Editing a minibinder against a Paracoccus winged helix-turn-helix transcriptional regulator

Target sequence: MPDATDRRILRQLLADPAMPNAELAERAGVTTASLWRRLERLRETGVIRAVETRIDWRKLGYEVQVSLRFTLDKTEPRAFDKFLAAARKVPEVTEIQSFLGSVDFRLSVIARDMAHWQQVYRESILTLPHVSDSDALMLVSTIKDVQELPL

Starting binder sequence: GLSKKAKELLEEAKKVLDDKSLAILMEMKDFYDKNEGKVSKLKVKMMDQNLVQMAQYFLIKKAMQ

In silico complex, binder last:
Amino acid sequence: MPDATDRRILRQLLADPAMPNAELAERAGVTTASLWRRLERLRETGVIRAVETRIDWRKLGYEVQVSLRFTLDKTEPRAFDKFLAAARKVPEVTEIQSFLGSVDFRLSVIARDMAHWQQVYRESILTLPHVSDSDALMLVSTIKDVQELPL
Amino acid sequence: GLSKKAKELLEEAKKVLDDKSLAILMEMKDFYDKNEGKVSKLKVKMMDQNLVQMAQYFLIKKAMQ
């Protein structure tokens, strides 16, 4: 379980992922040896999952982003597994999440333009199995995109 | 058939969109027309919803120019 010191370290890393360890240790109030051990534990236990580069897909020519929400027909045998197997094969799907509630799955989709979206839609989205309801949300803009709270 | 919303947006699109954007939108409409009688009511609803959103996207993009 991350303690108060671990949380201070994580807060600093979220603010500046490239912060040198000496500075991070100072700001977290620990020795560099203690910092190293805590970081190793946080990585090993999976609290720190990865270091990732955030890409603005729109600037790379991916003008269309769609959030798709699906509810499955739960009377169909293995509907969950069959839907996921199909969804995982779609290269343009960048994220798949499952939920408890009225929506079973959410997919994030990127496409270069509307012509590409139309192709993905017809070939890969409309064909997803066992869907009983769907809703599509086209992204207009991202207003806030931070990991600051609630550490 | 297409929903009232889809029909209205397509008529607006024909008036204001450039040829390239309209062609893309009308290709999806042609797909709808060809498949409406061959697929479930859910898939018809999905195609209609997609047409509405594609039309809205193009119209918003045009208005922002």

All structures and binding outcomes here were computed, and none was measured.

Round 1. In silico, changing isoleucine 24 to tyrosine and phenylalanine 31 to tyrosine lowered affinity relative to the starting design, the initial reference. In the binder's second helix, Tyr24 still lay against target Met114 and Ala115 and added a backbone hydrogen bond to Gln118. Tyr31 kept target Arg122 but lost Leu126. Its hydroxyl may have suited that nonpolar neighbour poorly, although neither edit was tested alone.

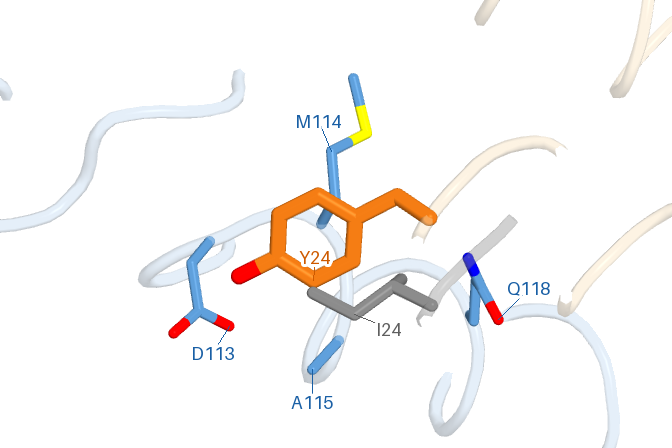
Isoleucine 24 to tyrosine beside target Met114, Ala115 and Gln118, with the old side chain gray, the new one orange and target residues blue. The close-ups each come from a single predicted structure, whose polar contacts are dashed; the discussion ignores those that don't recur across predictions.

Round 2. For lysine 45 to glutamate, methionine 47 to arginine and phenylalanine 58 to leucine, all in the third helix, the predicted verdict was a severely impaired binder. No reliable complex emerged. In the reference, Lys45 formed a salt bridge with target Asp133, Met47 met Tyr121 and Leu126, and Phe58 touched Met114. Glutamate facing aspartate and arginine beside leucine were both plausible liabilities.

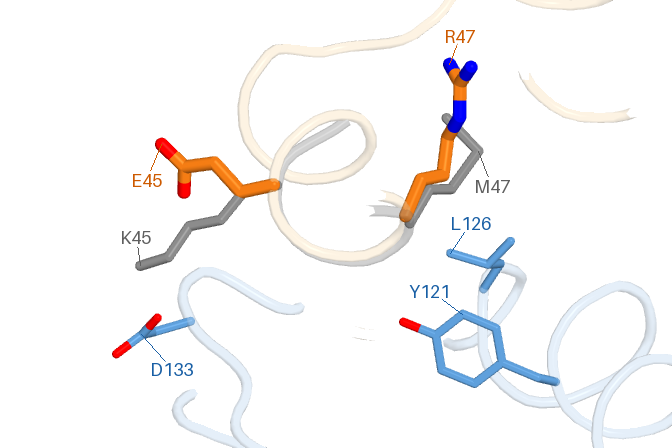
Methionine 47 to arginine and lysine 45 to glutamate, with target Tyr121, Leu126 and Asp133.

Round 3. With lysine 45 to arginine, asparagine 50 to valine and tyrosine 57 to tryptophan, computed binding increased. Arg45 preserved the salt bridge to target Asp133. Val50 gave up asparagine's hydrogen bond to target Trp117 but stayed against Tyr121, a ring suited to a nonpolar partner. Trp57 retained target Val64, Met114 and Met138 and also reached Glu63. No single edit could be credited, and all three entered the new reference.

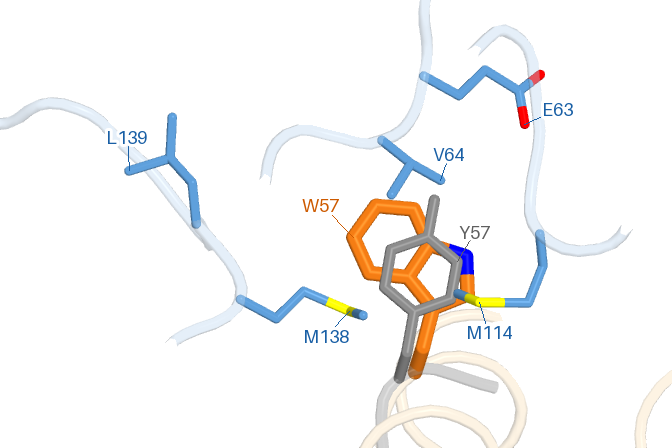
Tyrosine 57 to tryptophan among target Glu63, Val64, Met114 and Met138.

Round 4. With glutamate 27 to arginine, leucine 42 to methionine and methionine 47 to tyrosine in place, the binder was expected to bind far worse. The model could not place it with confidence. Glu27 had hydrogen-bonded to target Gln118 and paired with Arg122, so the charge reversal may have introduced repulsion. Leu42 had covered target Val131 through Asp133, and Met47 had touched Leu126, so those edits could also have contributed.

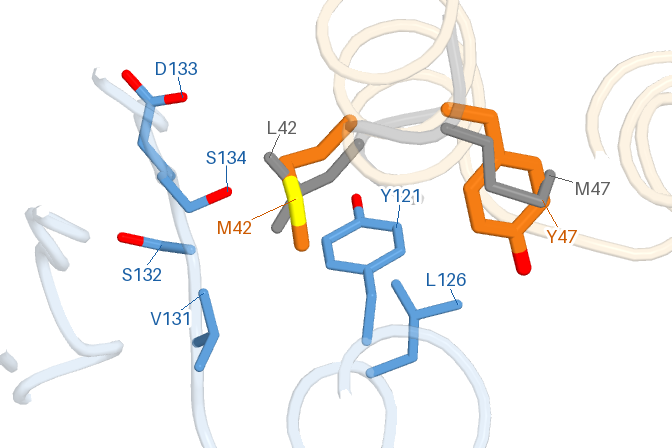
Leucine 42 to methionine and methionine 47 to tyrosine near target Leu126, Val131, Ser132 and Asp133.

Round 5. Methionine 28 to isoleucine with methionine 47 to phenylalanine greatly weakened predicted binding. Met28 had spanned target Gln118, Tyr121 and Arg122, whereas Ile28 touched only Arg122 and lacked the backbone hydrogen bond to Gln118. The shorter, branched side chain apparently could not fill that space. Phe47 remained against target Leu126, but binder Phe31 lost contact with that leucine.

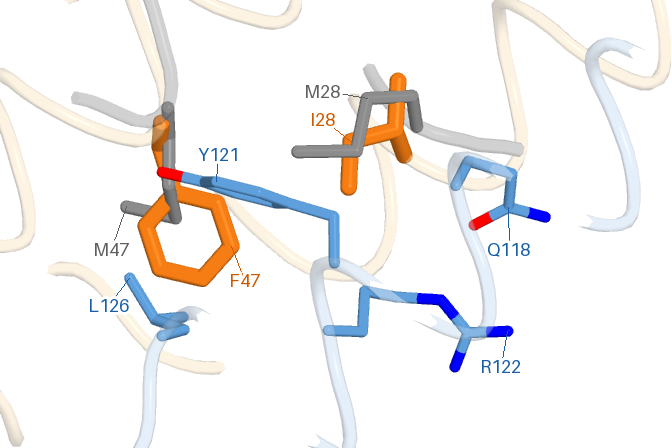
Methionine 28 to isoleucine and methionine 47 to phenylalanine, with target Gln118, Tyr121, Arg122 and Leu126.

Round 6. In silico, leucine 42 to isoleucine left affinity about the same. The isomer covered the same target residues, Val131, Ser132 and Asp133, suggesting that either aliphatic shape would serve. Binder Gln49 gained a hydrogen bond to the backbone of target Ser134, while binder Lys43 lost one to the backbone of Leu126. The reference kept leucine.

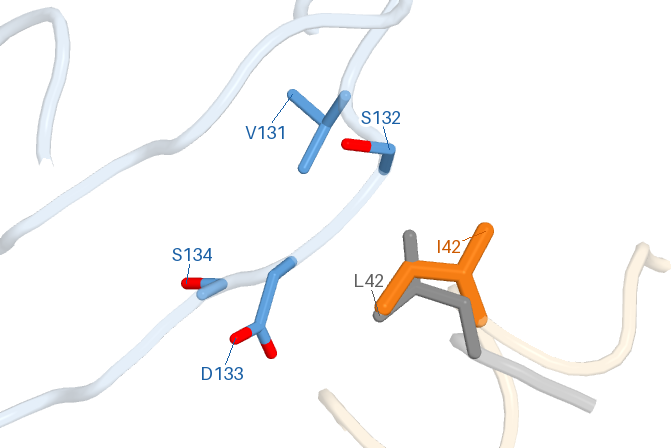
Leucine 42 to isoleucine beside target Val131, Ser132 and Asp133.

Round 7. The variant combining glutamate 27 to glycine, phenylalanine 31 to serine and lysine 43 to methionine was predicted to be a much poorer binder. It yielded no trustworthy binding geometry. The edits removed the acid paired with target Arg122, the ring lying across Arg122 and Leu126, and the amine available to Leu126's backbone. Glycine might also have loosened the binder's second helix.

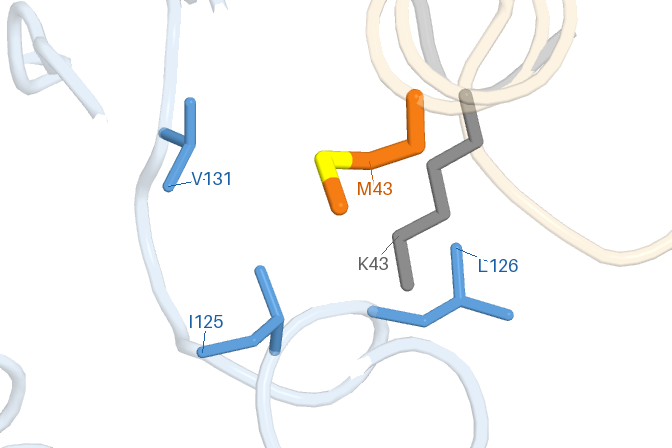
Lysine 43 to methionine near target Ile125, Leu126 and Val131.

Round 8. For methionine 47 to phenylalanine alone, the computed change in binding was a decrease. The ring still touched target Leu126, although binder Lys43 lost its hydrogen bond there. The contacts did not clearly explain the decline, but flexible methionine may have fitted better than a rigid ring. The milder loss than in round 5 suggested that Ile28 had added its own penalty.

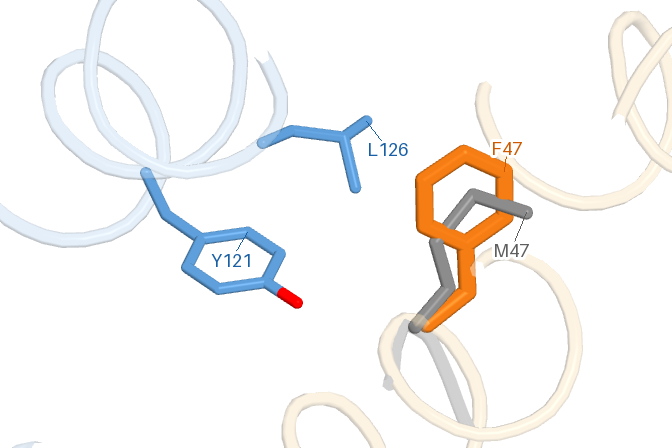
Methionine 47 to phenylalanine beside target Tyr121 and Leu126.

Round 9. Carrying arginine 45 to tyrosine, the binder was expected to hold the target less well. The salt bridge to target Asp133 disappeared, and tyrosine only grazed Ser134. Lysine and arginine had both made that bridge, while glutamate had appeared in a much poorer variant, so the position seemed to call for positive charge.

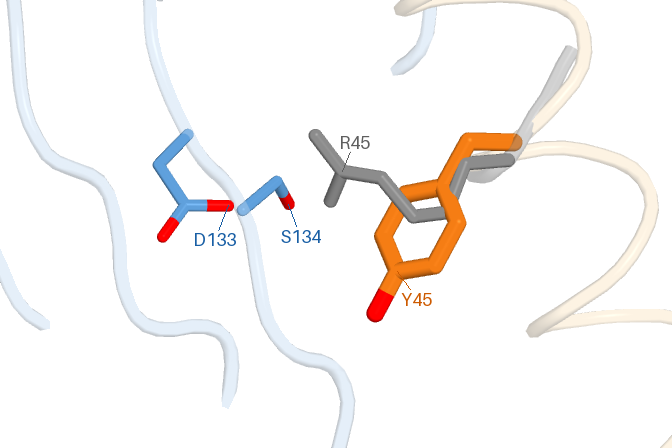
Arginine 45 to tyrosine near target Asp133 and Ser134.

Round 10. Tryptophan 57 to glycine had essentially no effect on predicted binding. Glycine lost target Glu63 and Val64 and only brushed Met114 and Met138. Binder Gln53 shifted from target Ala136 to a hydrogen bond with Trp117, and binder Gln49 bonded to the backbone of Ser134, perhaps compensating. The large ring therefore looked dispensable, though it stayed in the reference.

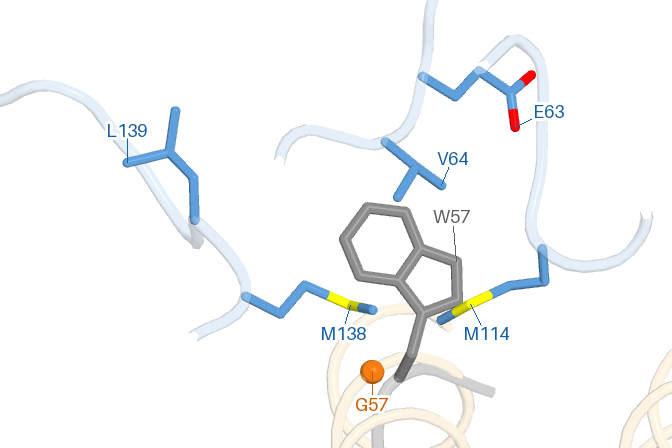
Tryptophan 57 to glycine, with target Glu63, Val64, Met114 and Met138.

Round 11. In silico, lysine 43 to phenylalanine reduced affinity. Lysine had rested against target Leu126 and hydrogen-bonded to its backbone, whereas the ring made only glancing contact and could not donate that bond. Because the bond had also vanished without evident cost in rounds 6 and 10, the lost packing may have mattered more.

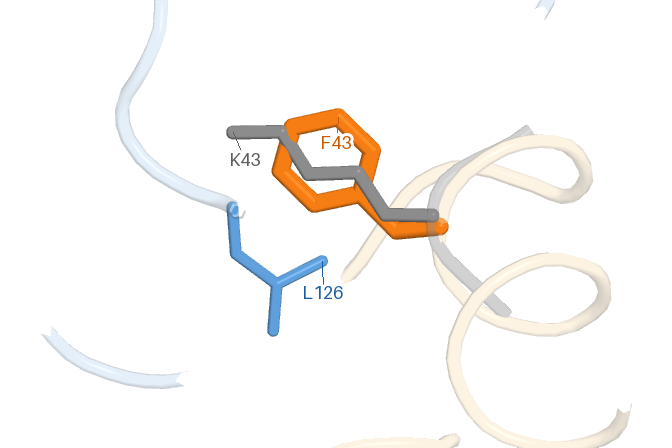
Lysine 43 to phenylalanine beside target Leu126.

Round 12. For isoleucine 24 to methionine with glutamine 49 to leucine, the computed verdict was a badly impaired binder. Met24 kept the backbone hydrogen bond to target Gln118 but left Met114 and Ala115. Leu49 stayed against target Asp135 and Ala136 but could not reproduce glutamine's hydrogen bonds to them. Either the lost nonpolar contact or the unpartnered polar groups could have been responsible.

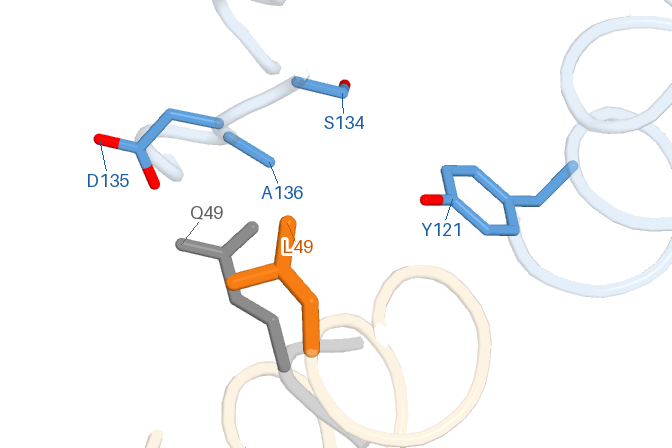
Glutamine 49 to leucine near target Ser134, Asp135 and Ala136.

Round 13. With methionine 28 to phenylalanine and glutamine 53 to leucine, modelled binding rose. Unlike isoleucine, Phe28 preserved methionine's contacts with target Gln118, Tyr121 and Arg122. Leu53 exchanged a hydrogen bond to the backbone of target Ala136 for contact with Met138, while still touching Ala136. Binder Val50 and Met54 also reached target Trp117. Better nonpolar packing may have outweighed the lost polar contacts, including binder Lys61's salt bridge to target Glu63. Both edits passed into the reference, their separate effects unresolved.

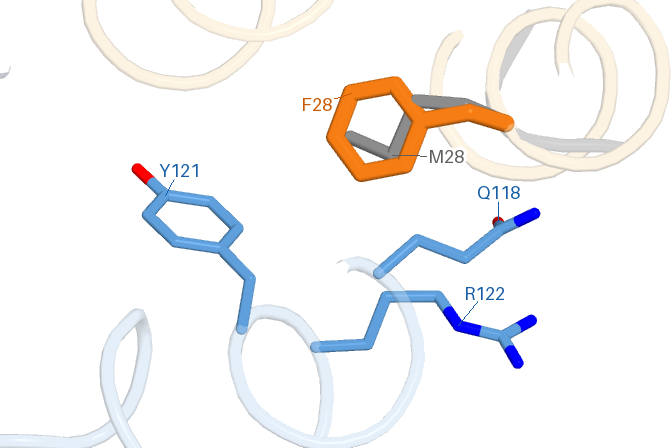
Methionine 28 to phenylalanine against target Gln118, Tyr121 and Arg122.

Round 14. Given isoleucine 24 to serine, lysine 43 to valine and methionine 46 to tyrosine, the binder was expected to bind much more weakly. Ser24 lost target Met114 and Ala115, while Val43 still touched Leu126. Tyr46 left target Leu126 and formed hydrogen bonds to the backbone from Ser132 through Ser134, and binder Leu42 lost target Val131. The new bonds apparently did not repay the lost hydrophobic contacts.

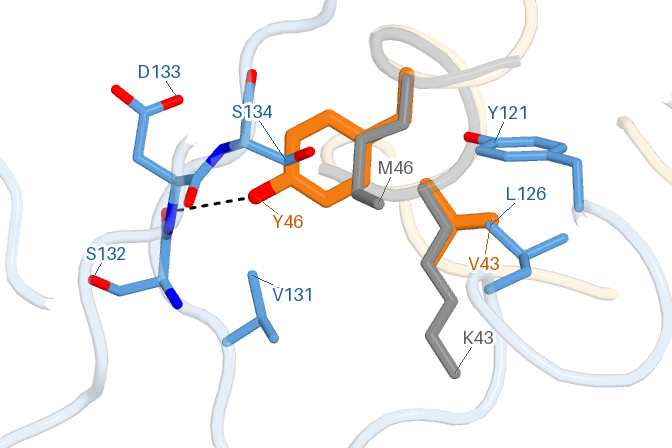
Methionine 46 to tyrosine and lysine 43 to valine near target Leu126 and Val131 through Ser134.

Round 15. Glutamate 27 to asparagine, lysine 43 to tyrosine and methionine 54 to phenylalanine together sharply weakened predicted binding. Asn27 replaced the salt bridge to target Arg122 with a hydrogen bond. Tyr43 only skimmed target Leu126 and Leu128, echoing Phe43. Phe54 kept target Met114, Trp117 and Gln118, but binder Val50 lost Trp117 and binder Met47 lost Leu126. The blame could not be assigned to one edit.

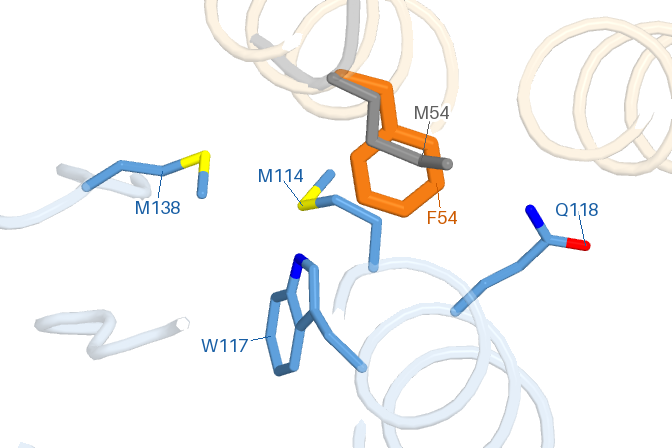
Methionine 54 to phenylalanine among target Met114, Trp117 and Gln118.

Round 16. In silico, valine 50 to methionine raised affinity. Both side chains touched target Trp117 and Tyr121, so the gain came without new partners at this position. Longer, flexible methionine may have fitted the rings more closely, and it generally suits a helix better than valine. Binder Met46 regained its backbone hydrogen bond to target Tyr121, although binder Met54 lost Trp117. The edit was retained.

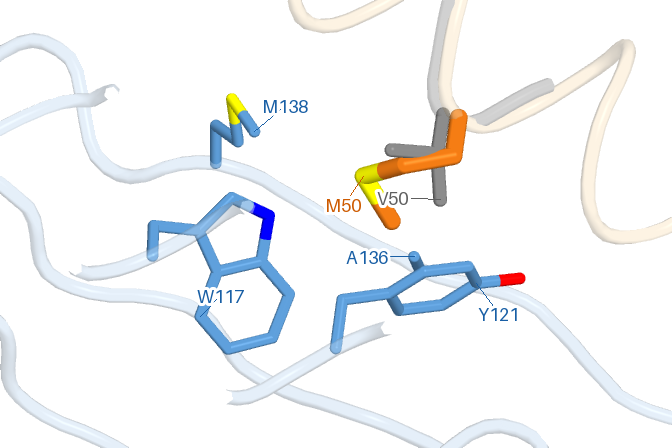
Valine 50 to methionine against target Trp117 and Tyr121.

The round 16 design was the best overall, with a confidently modelled interface and far better predicted binding than the start. It carried Phe28, Arg45, Met50, Leu53 and Trp57.

Final binder sequence: GLSKKAKELLEEAKKVLDDKSLAILMEFKDFYDKNEGKVSKLKVRMMDQMLVLMAQWFLIKKAMQ

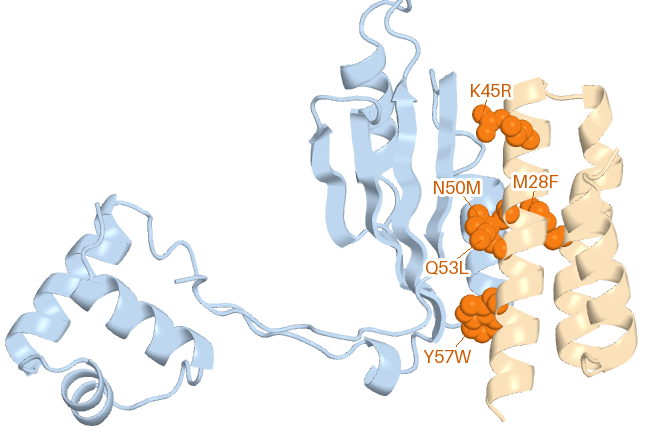
The whole final complex, with the target pale blue, the binder pale orange and the side chains that differ from the start as orange spheres.

For this target, the predictions favored a largely nonpolar face on the binder's second and third helices. Along the target helix from Met114 to Arg122, they favored binder Ile24, Phe28, Met54 and especially Met50, whose benefit was shown in isolation. Binder Phe31, Met46, Met47 and the long chain of Lys43 surrounded target Leu126, and binder Leu53 covered target Ala136 and Met138. Binder position 42 accepted leucine or isoleucine, and position 57 tolerated even glycine.

The favored polar contacts were complementary: a positive side chain at binder position 45 for target Asp133 and, on evidence from combined edits, an acid at 27 for Arg122 and glutamine at 49 for Asp135. The predictions argued against phenylalanine at binder position 43 or 47 and against losing the charge at 45. Less directly, they argued against charge reversal at 27 or 45, isoleucine at 28, and trading hydrophobic contacts for extra hydrogen bonds to the target's backbone.